# Side-chain replacements in a minibinder against a Myb/SANT-like protein

The target was a Myb/SANT-like domain-containing protein from Kingdonia uniflora, possibly a single domain of the full protein.

Target sequence: MLYIYFVLCKRELDTSKDAGSGLSKASWAKIREEYNAKFNLTREPKYFSNVWFYQKAKCNAWTWLLRRTGNDFNAETRTFHLPPEEWDALIKINENVSTFRKCGLLHEDLMEAIFASRVATEDV

Its site was mostly helical, with flanking loops, and mixed aromatic, polar and charged side chains. The binder was a helical minibinder of 93 residues.

Starting design: SQAAFDAKKIKLFEEVTAKLFTDDPSDTARNIAEYAIATGSPLADKLSAKADEHLALAASGEPGSEEKAQAALIQLMFLLENVIEDKVEEQLQ

This is the structural model for those sequences.
């Protein structure tokens, strides 16, 4: 379900050609209709906005973590191998990075395309 | 293996959130706390406290309390992810 949510968001961002920070009201209506039809659900707009803000916060925390890490990123696993005391210090500053202690950003390419590269507005 | 962890996390997170996330944010908050309790998570008290915070803010009616209730729900979702990660790690032992 979350993967399809991201696919729908990405599609609407690609077709909107808007340099703004988010999706239009019309785009959210399309996403909601298609998502609900696909899963036979009746999710209200607040469900979609809550998921959006959660996933955006998660992507922002990932970007913050990438900027603060030196040579500790493992490109094969896409995780950070930090000592426990370093994790504790980072989490004290930014609680949201605790989710990356055991796992990198799942669906990273798609999430970055939605939240990070959309702000940069570069199609590479 | 990281690939095995990631695959199990994706599957478990989707299964759990499909059951716990409803159209009512307060129901969602209660469901998340109950899941942590039912699974015996060491984070259960922390999730219960955050769920109570969300519920109090959602019922408050004060200006700005809806935004704070949403922030509490977002933090519940981060905490739920930690609970799921711990479960996946147990399954891989």
């Amino acid at each position: 379900m979350l993967y399809i949510y991201f696919v729908l968001c990405k599609r609407e961002l690609d077709t909107s050609k808007d340099a703004g920070s988010g999706l239009s009201k019309a785009s959210w209506a399309k996403i909601r209709e298609e998502y609900n039809a696909k899963f036979n659900l009746t999710r209200e707009p607040k469900y979609f906005s809550n998921v959006w803000f959660y996933q955006k916060a998660k992507c922002n925390a990932w970007t913050w973590l990438l900027r603060r890490t030196g040579n500790d990123f493992n490109a094969e696993t896409r995780t950070f191998h930090l000592p426990p005391e370093e994790w504790d210090a980072l989490i004290k500053i930014n609680e949201n990075v605790s989710t990356f202690r055991k796992c990198g950003l799942l669906h990273e390419d798609l999430m970055e395309a939605i939240f990070a590269s959309r702000v940069a507005t570069e199609d590479v | 293996s990281q690939a095995a962890f990631d695959a199990k996390k994706i599957k478990l997170f989707e299964e759990v959130t499909a059951k716990l996330f409803t159209d009512d944010p307060s129901d969602t908050a209660r469901n998340i706390a109950e899941y942590a309790i039912a699974t015996g998570s060491p984070l259960a008290d922390k999730l219960s406290a955050k769920a109570d915070e969300h519920l109090a803010l959602a019922a408050s009616g004060e200006p700005g309390s809806e935004e704070k209730a949403q922030a509490a729900l977002i933090q519940l979702m981060f905490l739920l992810e930690n609970v799921i990660e711990d479960k996946v790690e147990e399954q891989l032992q």

All structures were computed, and whether a replacement strengthened, weakened or maintained binding was likewise calculated rather than measured.

In the starting design, the first running best, binder helix 4 lay across target F53, Y54, K58 and the stretch from N96 to K102. Binder helix 1 met target K102, C103 and L106, and the loop after it reached target R43, E44 and Y47.

## I10V

According to the prediction, I10V made the binder no better or worse at holding the target. In helix 1, valine rested against target L106 as isoleucine had, so the missing methyl group seemed dispensable. Binder E14 gained hydrogen bonds to the backbone of target M1 and L2, without a net benefit. The running best kept I10.

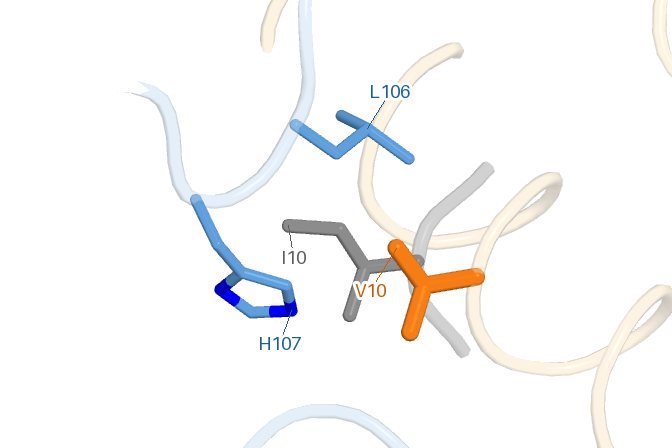
I10V, with the old side chain in gray, the new one in orange, and target L106 and H107 in blue. The close-ups each come from a single predicted structure, whose polar contacts are dashed; some don't hold up in repeat predictions, and the text doesn't count them.

## E85R

With E85R, affinity for the target was expected to stay put. The helix 4 glutamate had touched and hydrogen-bonded to target T99, whereas arginine leaned on target K102. Binder Q2 lost contact with target T79, and binder Q70 its hydrogen bond to target N50. Negative charge at position 85 appeared unnecessary, but arginine was not adopted.

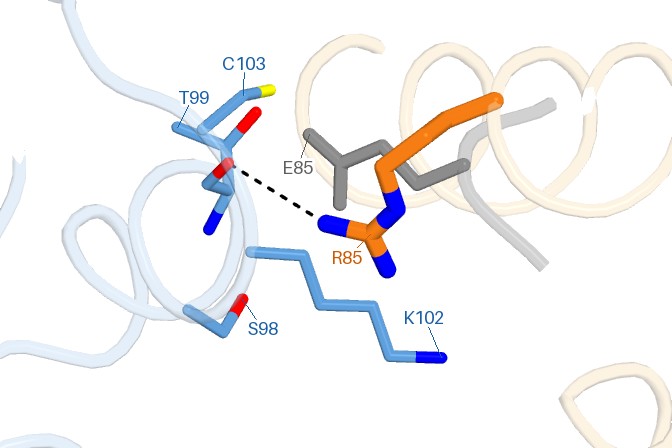
E85R beside target S98, T99, K102 and C103.

## E81V

When E81V was modeled, the complex was greatly destabilized. From helix 4, glutamate had made a hydrogen bond to target Y54 and a salt bridge to target K58. Valine can form neither, which probably explained the loss, although the candidate could not be placed reliably on the target. E81 stayed.

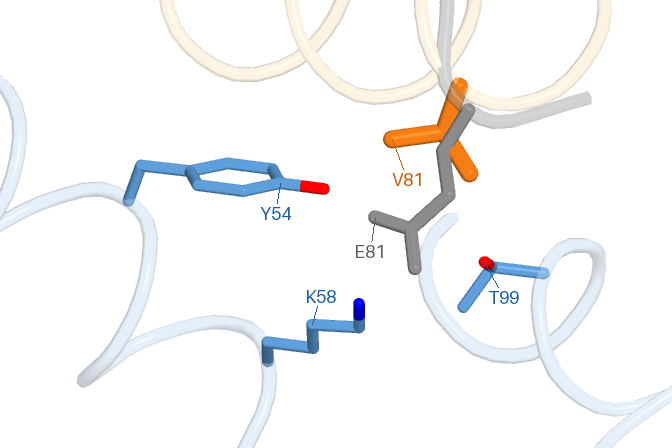
E81V with target Y54, K58 and T99.

## F78Y

The prediction had F78Y making the binder worse at holding the target. The helix 4 phenylalanine had nestled among target Y54, A57, K58, N96 and T99. Tyrosine added a hydrogen bond to the backbone of target K58 but lost the A57 contact. Accommodating the hydroxyl may have shifted the ring from a better fit, and F78 was retained.

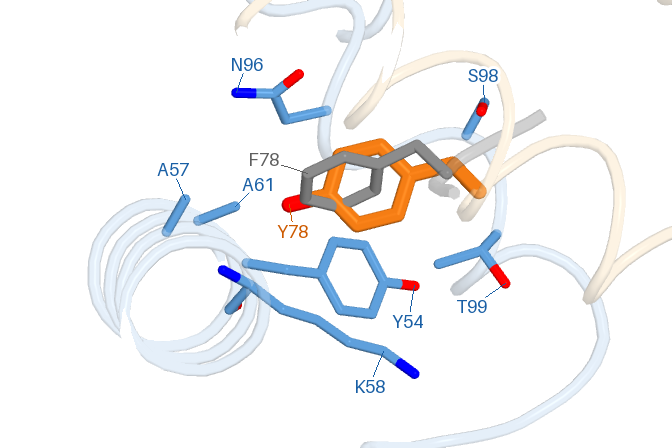
F78Y among target Y54, A57, K58, N96 and T99.

## F5E

After F5E, affinity was expected to fall sharply. The helix 1 ring had lain against target K102 and C103, and no dependable bound arrangement emerged with glutamate. A possible attraction to the lysine apparently could not substitute for a broad nonpolar surface. The candidate was set aside.

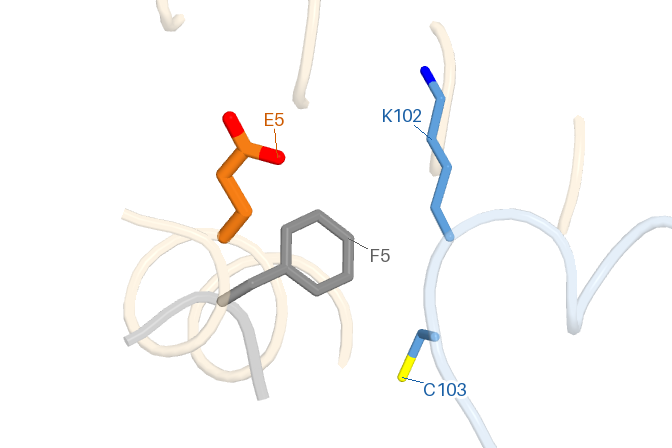
F5E next to target K102 and C103.

## T22Y and E89W

Modeling T22Y with E89W left the complex about as stable as before. Binder T22, in the loop, had only grazed target R43 and Y47, while E89 in helix 4 had lain against target K102 in a salt bridge. Neither new aromatic residue made a lasting target contact.

Elsewhere, binder E14 gained hydrogen bonds to the backbone of target M1 and L2, and the backbone of binder A18 bonded to target R43, while binder Q70 lost its bond to target N50. Gains and losses may have canceled. Neither replacement was kept.

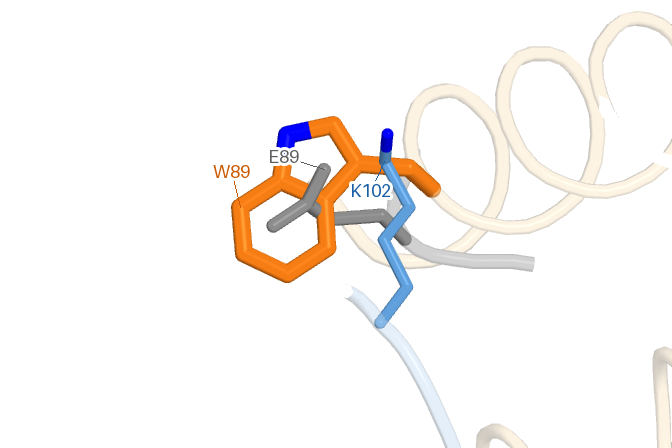
E89W next to target K102.

## L73F

By the prediction, L73F left the binder's hold on the target about the same. Leucine in helix 4 had scarcely reached target N50, and the larger phenylalanine settled against it, while binder E85 lost its packing against target T99. Covering a polar amide with a ring seemed to offer little, and L73 remained.

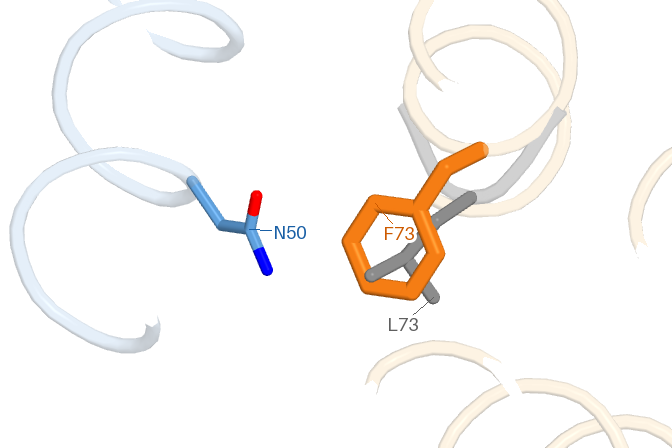
L73F beside target N50.

## D6F and M77P

With D6F and M77P together, a large drop in affinity was predicted. D6 in binder helix 1 had just brushed target C103, and M77 in binder helix 4 had rested on target Y54. The new complex was too uncertain for contacts to be read. Proline lacks the backbone hydrogen that a helix uses for bonding, making it a plausible cause, but the two effects were not separated. Both replacements were dropped.

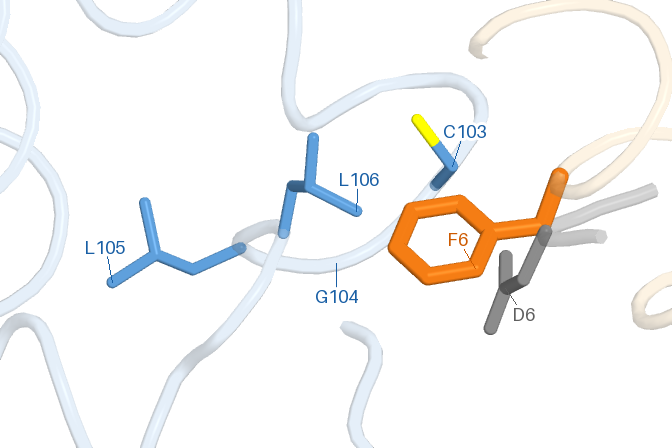
D6F with target C103, G104, L105 and L106.

## Q2K

When Q2K was modeled, the complex was destabilized. Near the start of helix 1, glutamine had touched target T77 and T79 and hydrogen-bonded to the backbone of target K102. Lysine kept only the T77 contact, and binder E85 stopped packing against target T99. The neutral amide seemed better suited to linking these parts of the site, and Q2 stayed.

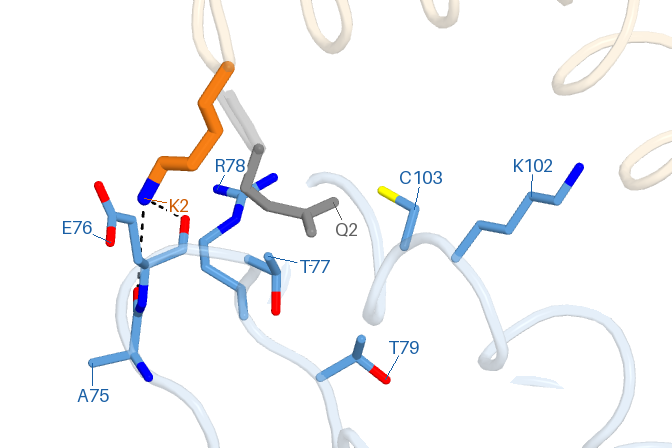
Q2K near target T77, T79 and K102.

## Q70N

According to the prediction, Q70N neither tightened nor loosened the binder's hold. The helix 4 glutamine had hydrogen-bonded to target N50 and touched target F53, while the shorter asparagine found no consistent partner. Binder E14 picked up contact with target M1. The glutamine's contacts appeared to contribute little, and the running best was unchanged.

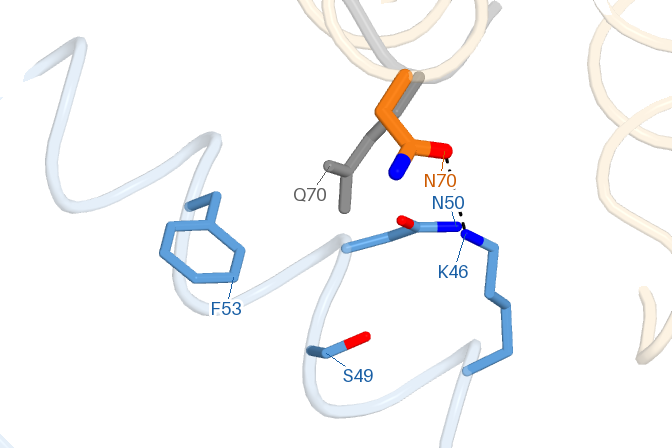
Q70N with target K46, S49, N50 and F53.

## E14F and Q70H

In the event of E14F with Q70H, affinity was expected to decrease steeply. E14 in binder helix 1 had been at the edge of contact with target M1 and L2, and binder Q70 had met target N50 and F53. The candidate gave no trustworthy binding geometry. Since position 70 had tolerated losing its contacts, a bulky ring near the target's N-terminus was a reasonable suspect, though histidine could not be excluded. Neither was carried forward.

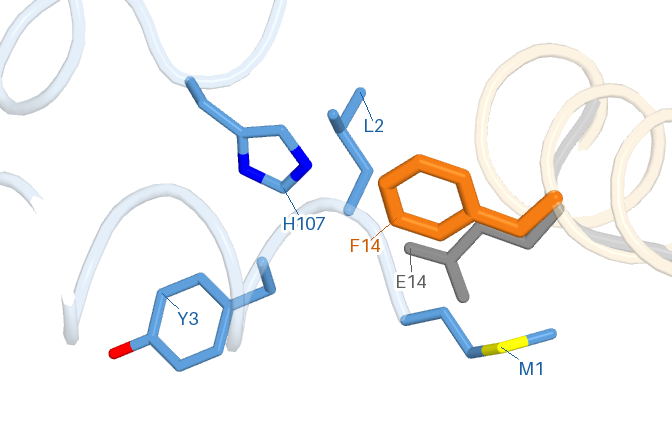
E14F, laid onto the earlier design's pose, near target M1, L2, Y3 and H107.

## E85N

When E85N was modeled, the complex was greatly stabilized. Glutamate had touched target T99 and hydrogen-bonded to its side chain. Asparagine bonded to that residue's backbone instead and lay against target K102. Binder N82 also gained contact with target T99, and binder E14 a hydrogen bond to the backbone of target M1.

Because arginine had removed the negative charge without benefit, the gain more likely came from a short amide fitting close to the target backbone. This candidate became the running best.

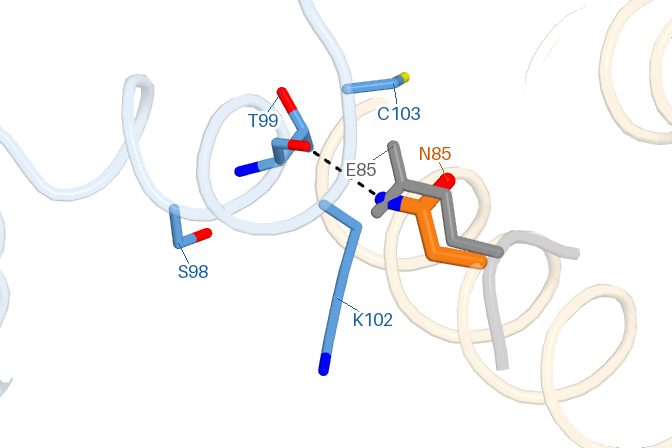
E85N beside target S98, T99, K102 and C103.

## I74V

The prediction left the I74V candidate no better or worse at holding the target than the running best. Both side chains reached from helix 4 to target F53 and Y54, so the smaller branched residue seemed sufficient for this aromatic patch. I74 was retained.

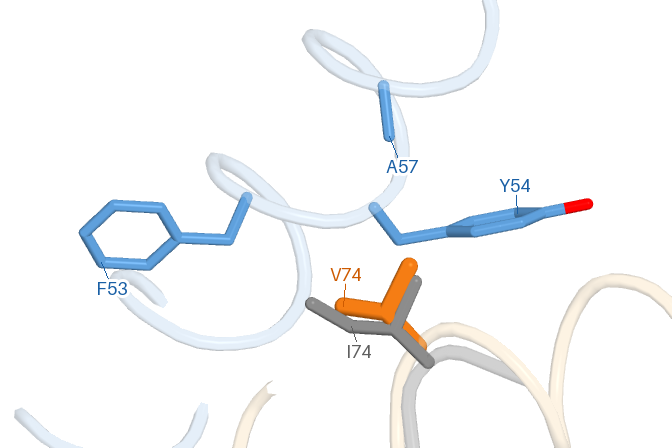
I74V with target F53, Y54 and A57.

## E81I

With E81I, affinity was predicted to fall a long way. In the running best, glutamate hydrogen-bonded to target Y54, formed a salt bridge with target K58, and lay against K58 and T99. Isoleucine yielded no credible placement. Like valine, it was nonpolar and branched near the backbone, again suggesting that this position needed its polar interactions. E81 stayed.

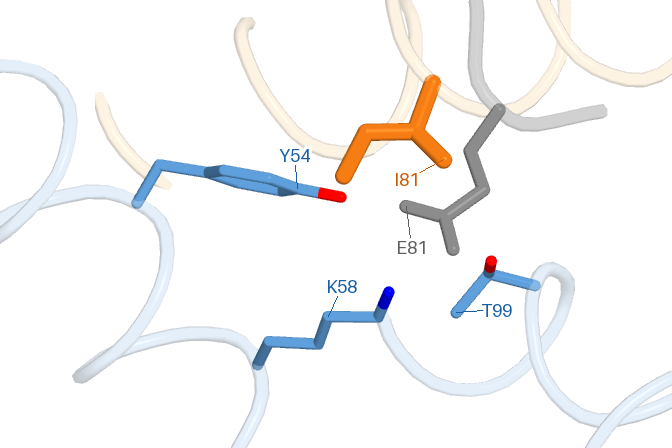
E81I with target Y54, K58 and T99.

## E14D

Modeling E14D gave a more stable complex. Glutamate had hydrogen-bonded to the backbone of target M1. Aspartate bonded to the backbone of both M1 and L2 and nestled against M1, while binder I10 gained contact with target H107. The shorter, less flexible acid may have held the target's N-terminus more snugly. D14 joined N85 in the running best.

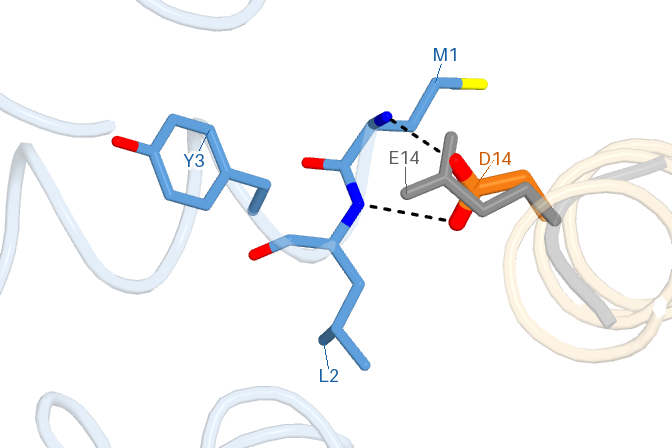
E14D beside target M1, L2 and Y3.

## D23Y

According to the prediction, D23Y weakened the binder's hold. The loop aspartate had touched target R43 and E44 and hydrogen-bonded to the E44 backbone. Tyrosine kept only the packing against E44, and a salt bridge between binder K46 and target E95 also disappeared. A small acid probably suited this arginine-bearing loop better than a large ring, and D23 was kept.

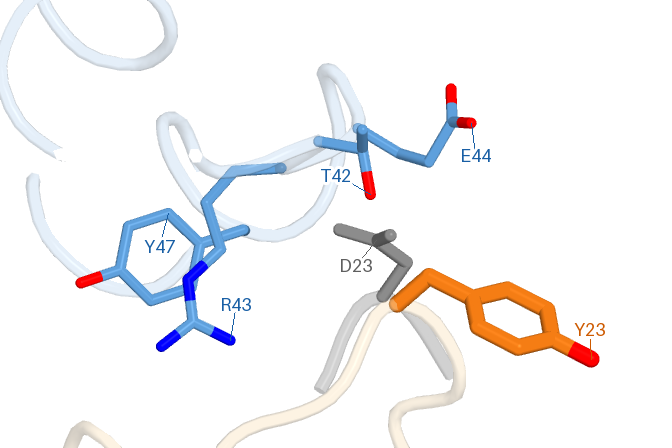
D23Y near target T42, R43, E44 and Y47.

## F5Y and D14I

After F5Y and D14I together, affinity was expected to decrease greatly. Tyrosine preserved the ring's contacts with target K102 and C103, but isoleucine lost the aspartate's hold on target M1 and L2. Binder I10, F13 and A18 also parted from target H107, L2 and M1, respectively. This pointed toward D14I loosening helix 1 from the target, though a cost from F5Y remained possible. Neither was adopted.

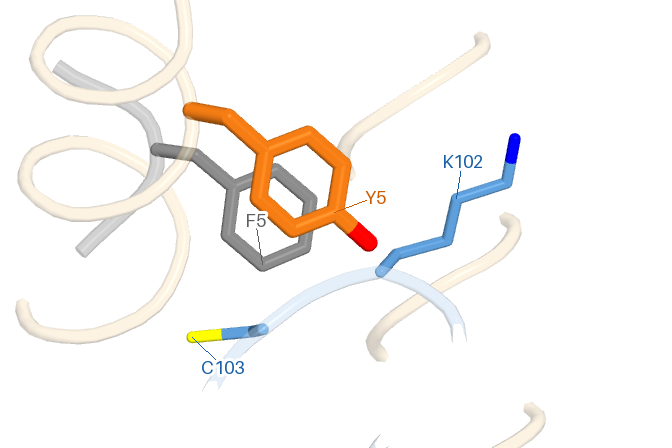
F5Y next to target K102 and C103.

## Q70F

When Q70F was modeled, the stability of the complex was essentially unaffected. Phenylalanine maintained contact with target F53 and gave up the hydrogen bond to target N50. As with asparagine, that bond seemed expendable. The running best kept Q70.

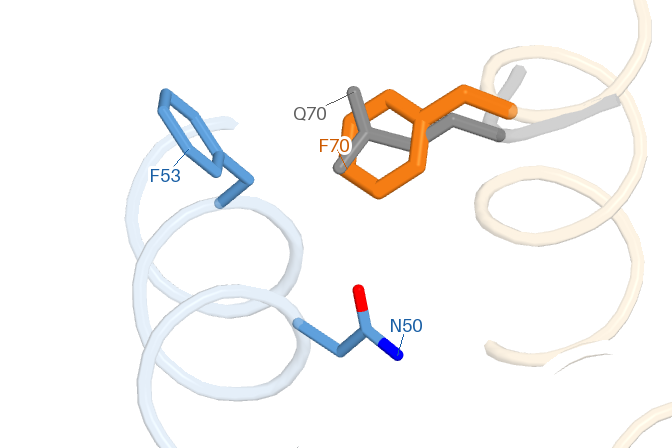
Q70F with target N50 and F53.

## F13Y and M77Q

According to the prediction, F13Y with M77Q made the binder better at holding the target. In helix 1, tyrosine kept the ring's contact with target L2 and added a hydrogen bond to target Q55. In helix 4, glutamine rested on target Y54 as methionine had.

Binder K9 also gained a hydrogen bond to target T99, and binder F78 and E81 gained packing against target A61 and Y54, respectively. The new hydroxyl offered a plausible explanation, but neither replacement was tried alone. Both entered the running best.

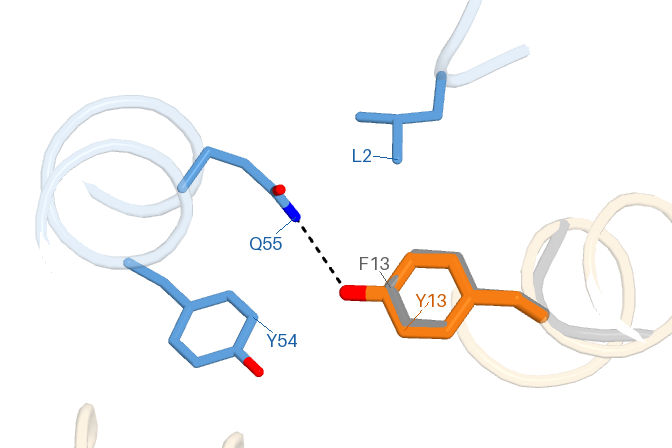
F13Y near target L2, Y54 and Q55.

## The design with F13Y, E14D, M77Q and E85N

The best design overall carried these four replacements and was predicted to bind far better than the starting design, with a confidently modeled interface.

Final sequence: SQAAFDAKKIKLYDEVTAKLFTDDPSDTARNIAEYAIATGSPLADKLSAKADEHLALAASGEPGSEEKAQAALIQLQFLLENVINDKVEEQLQ

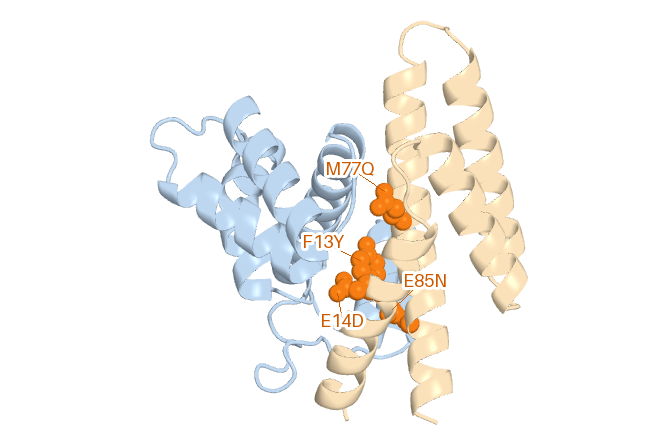
The whole final complex, with the target in pale blue, the binder in pale orange, and side chains that differ from the start as orange spheres.

## What this target wanted from a binder

On binder helix 4, the predictions favored glutamate at 81 to engage target Y54 and K58, phenylalanine at 78 to pack beside them, and a short amide at 85 to reach the backbone of target T99. On binder helix 1, they favored glutamine at 2 and a nonpolar ring at 5, both near target K102, and aspartate at 14 for the backbone of the target's N-terminus. Aspartate was also preferred at binder loop position 23, while binder Y13 and Q77 were supported only as a pair.

Binder positions 10, 22, 70, 73, 74 and 89 each tolerated some change without a predicted gain. The predictions argued against branched nonpolar residues at 81, glutamate at 5, lysine at 2, and tyrosine at 23 or 78. Proline at 77 and large nonpolar residues at 14 also looked best avoided, though each appeared only alongside another replacement.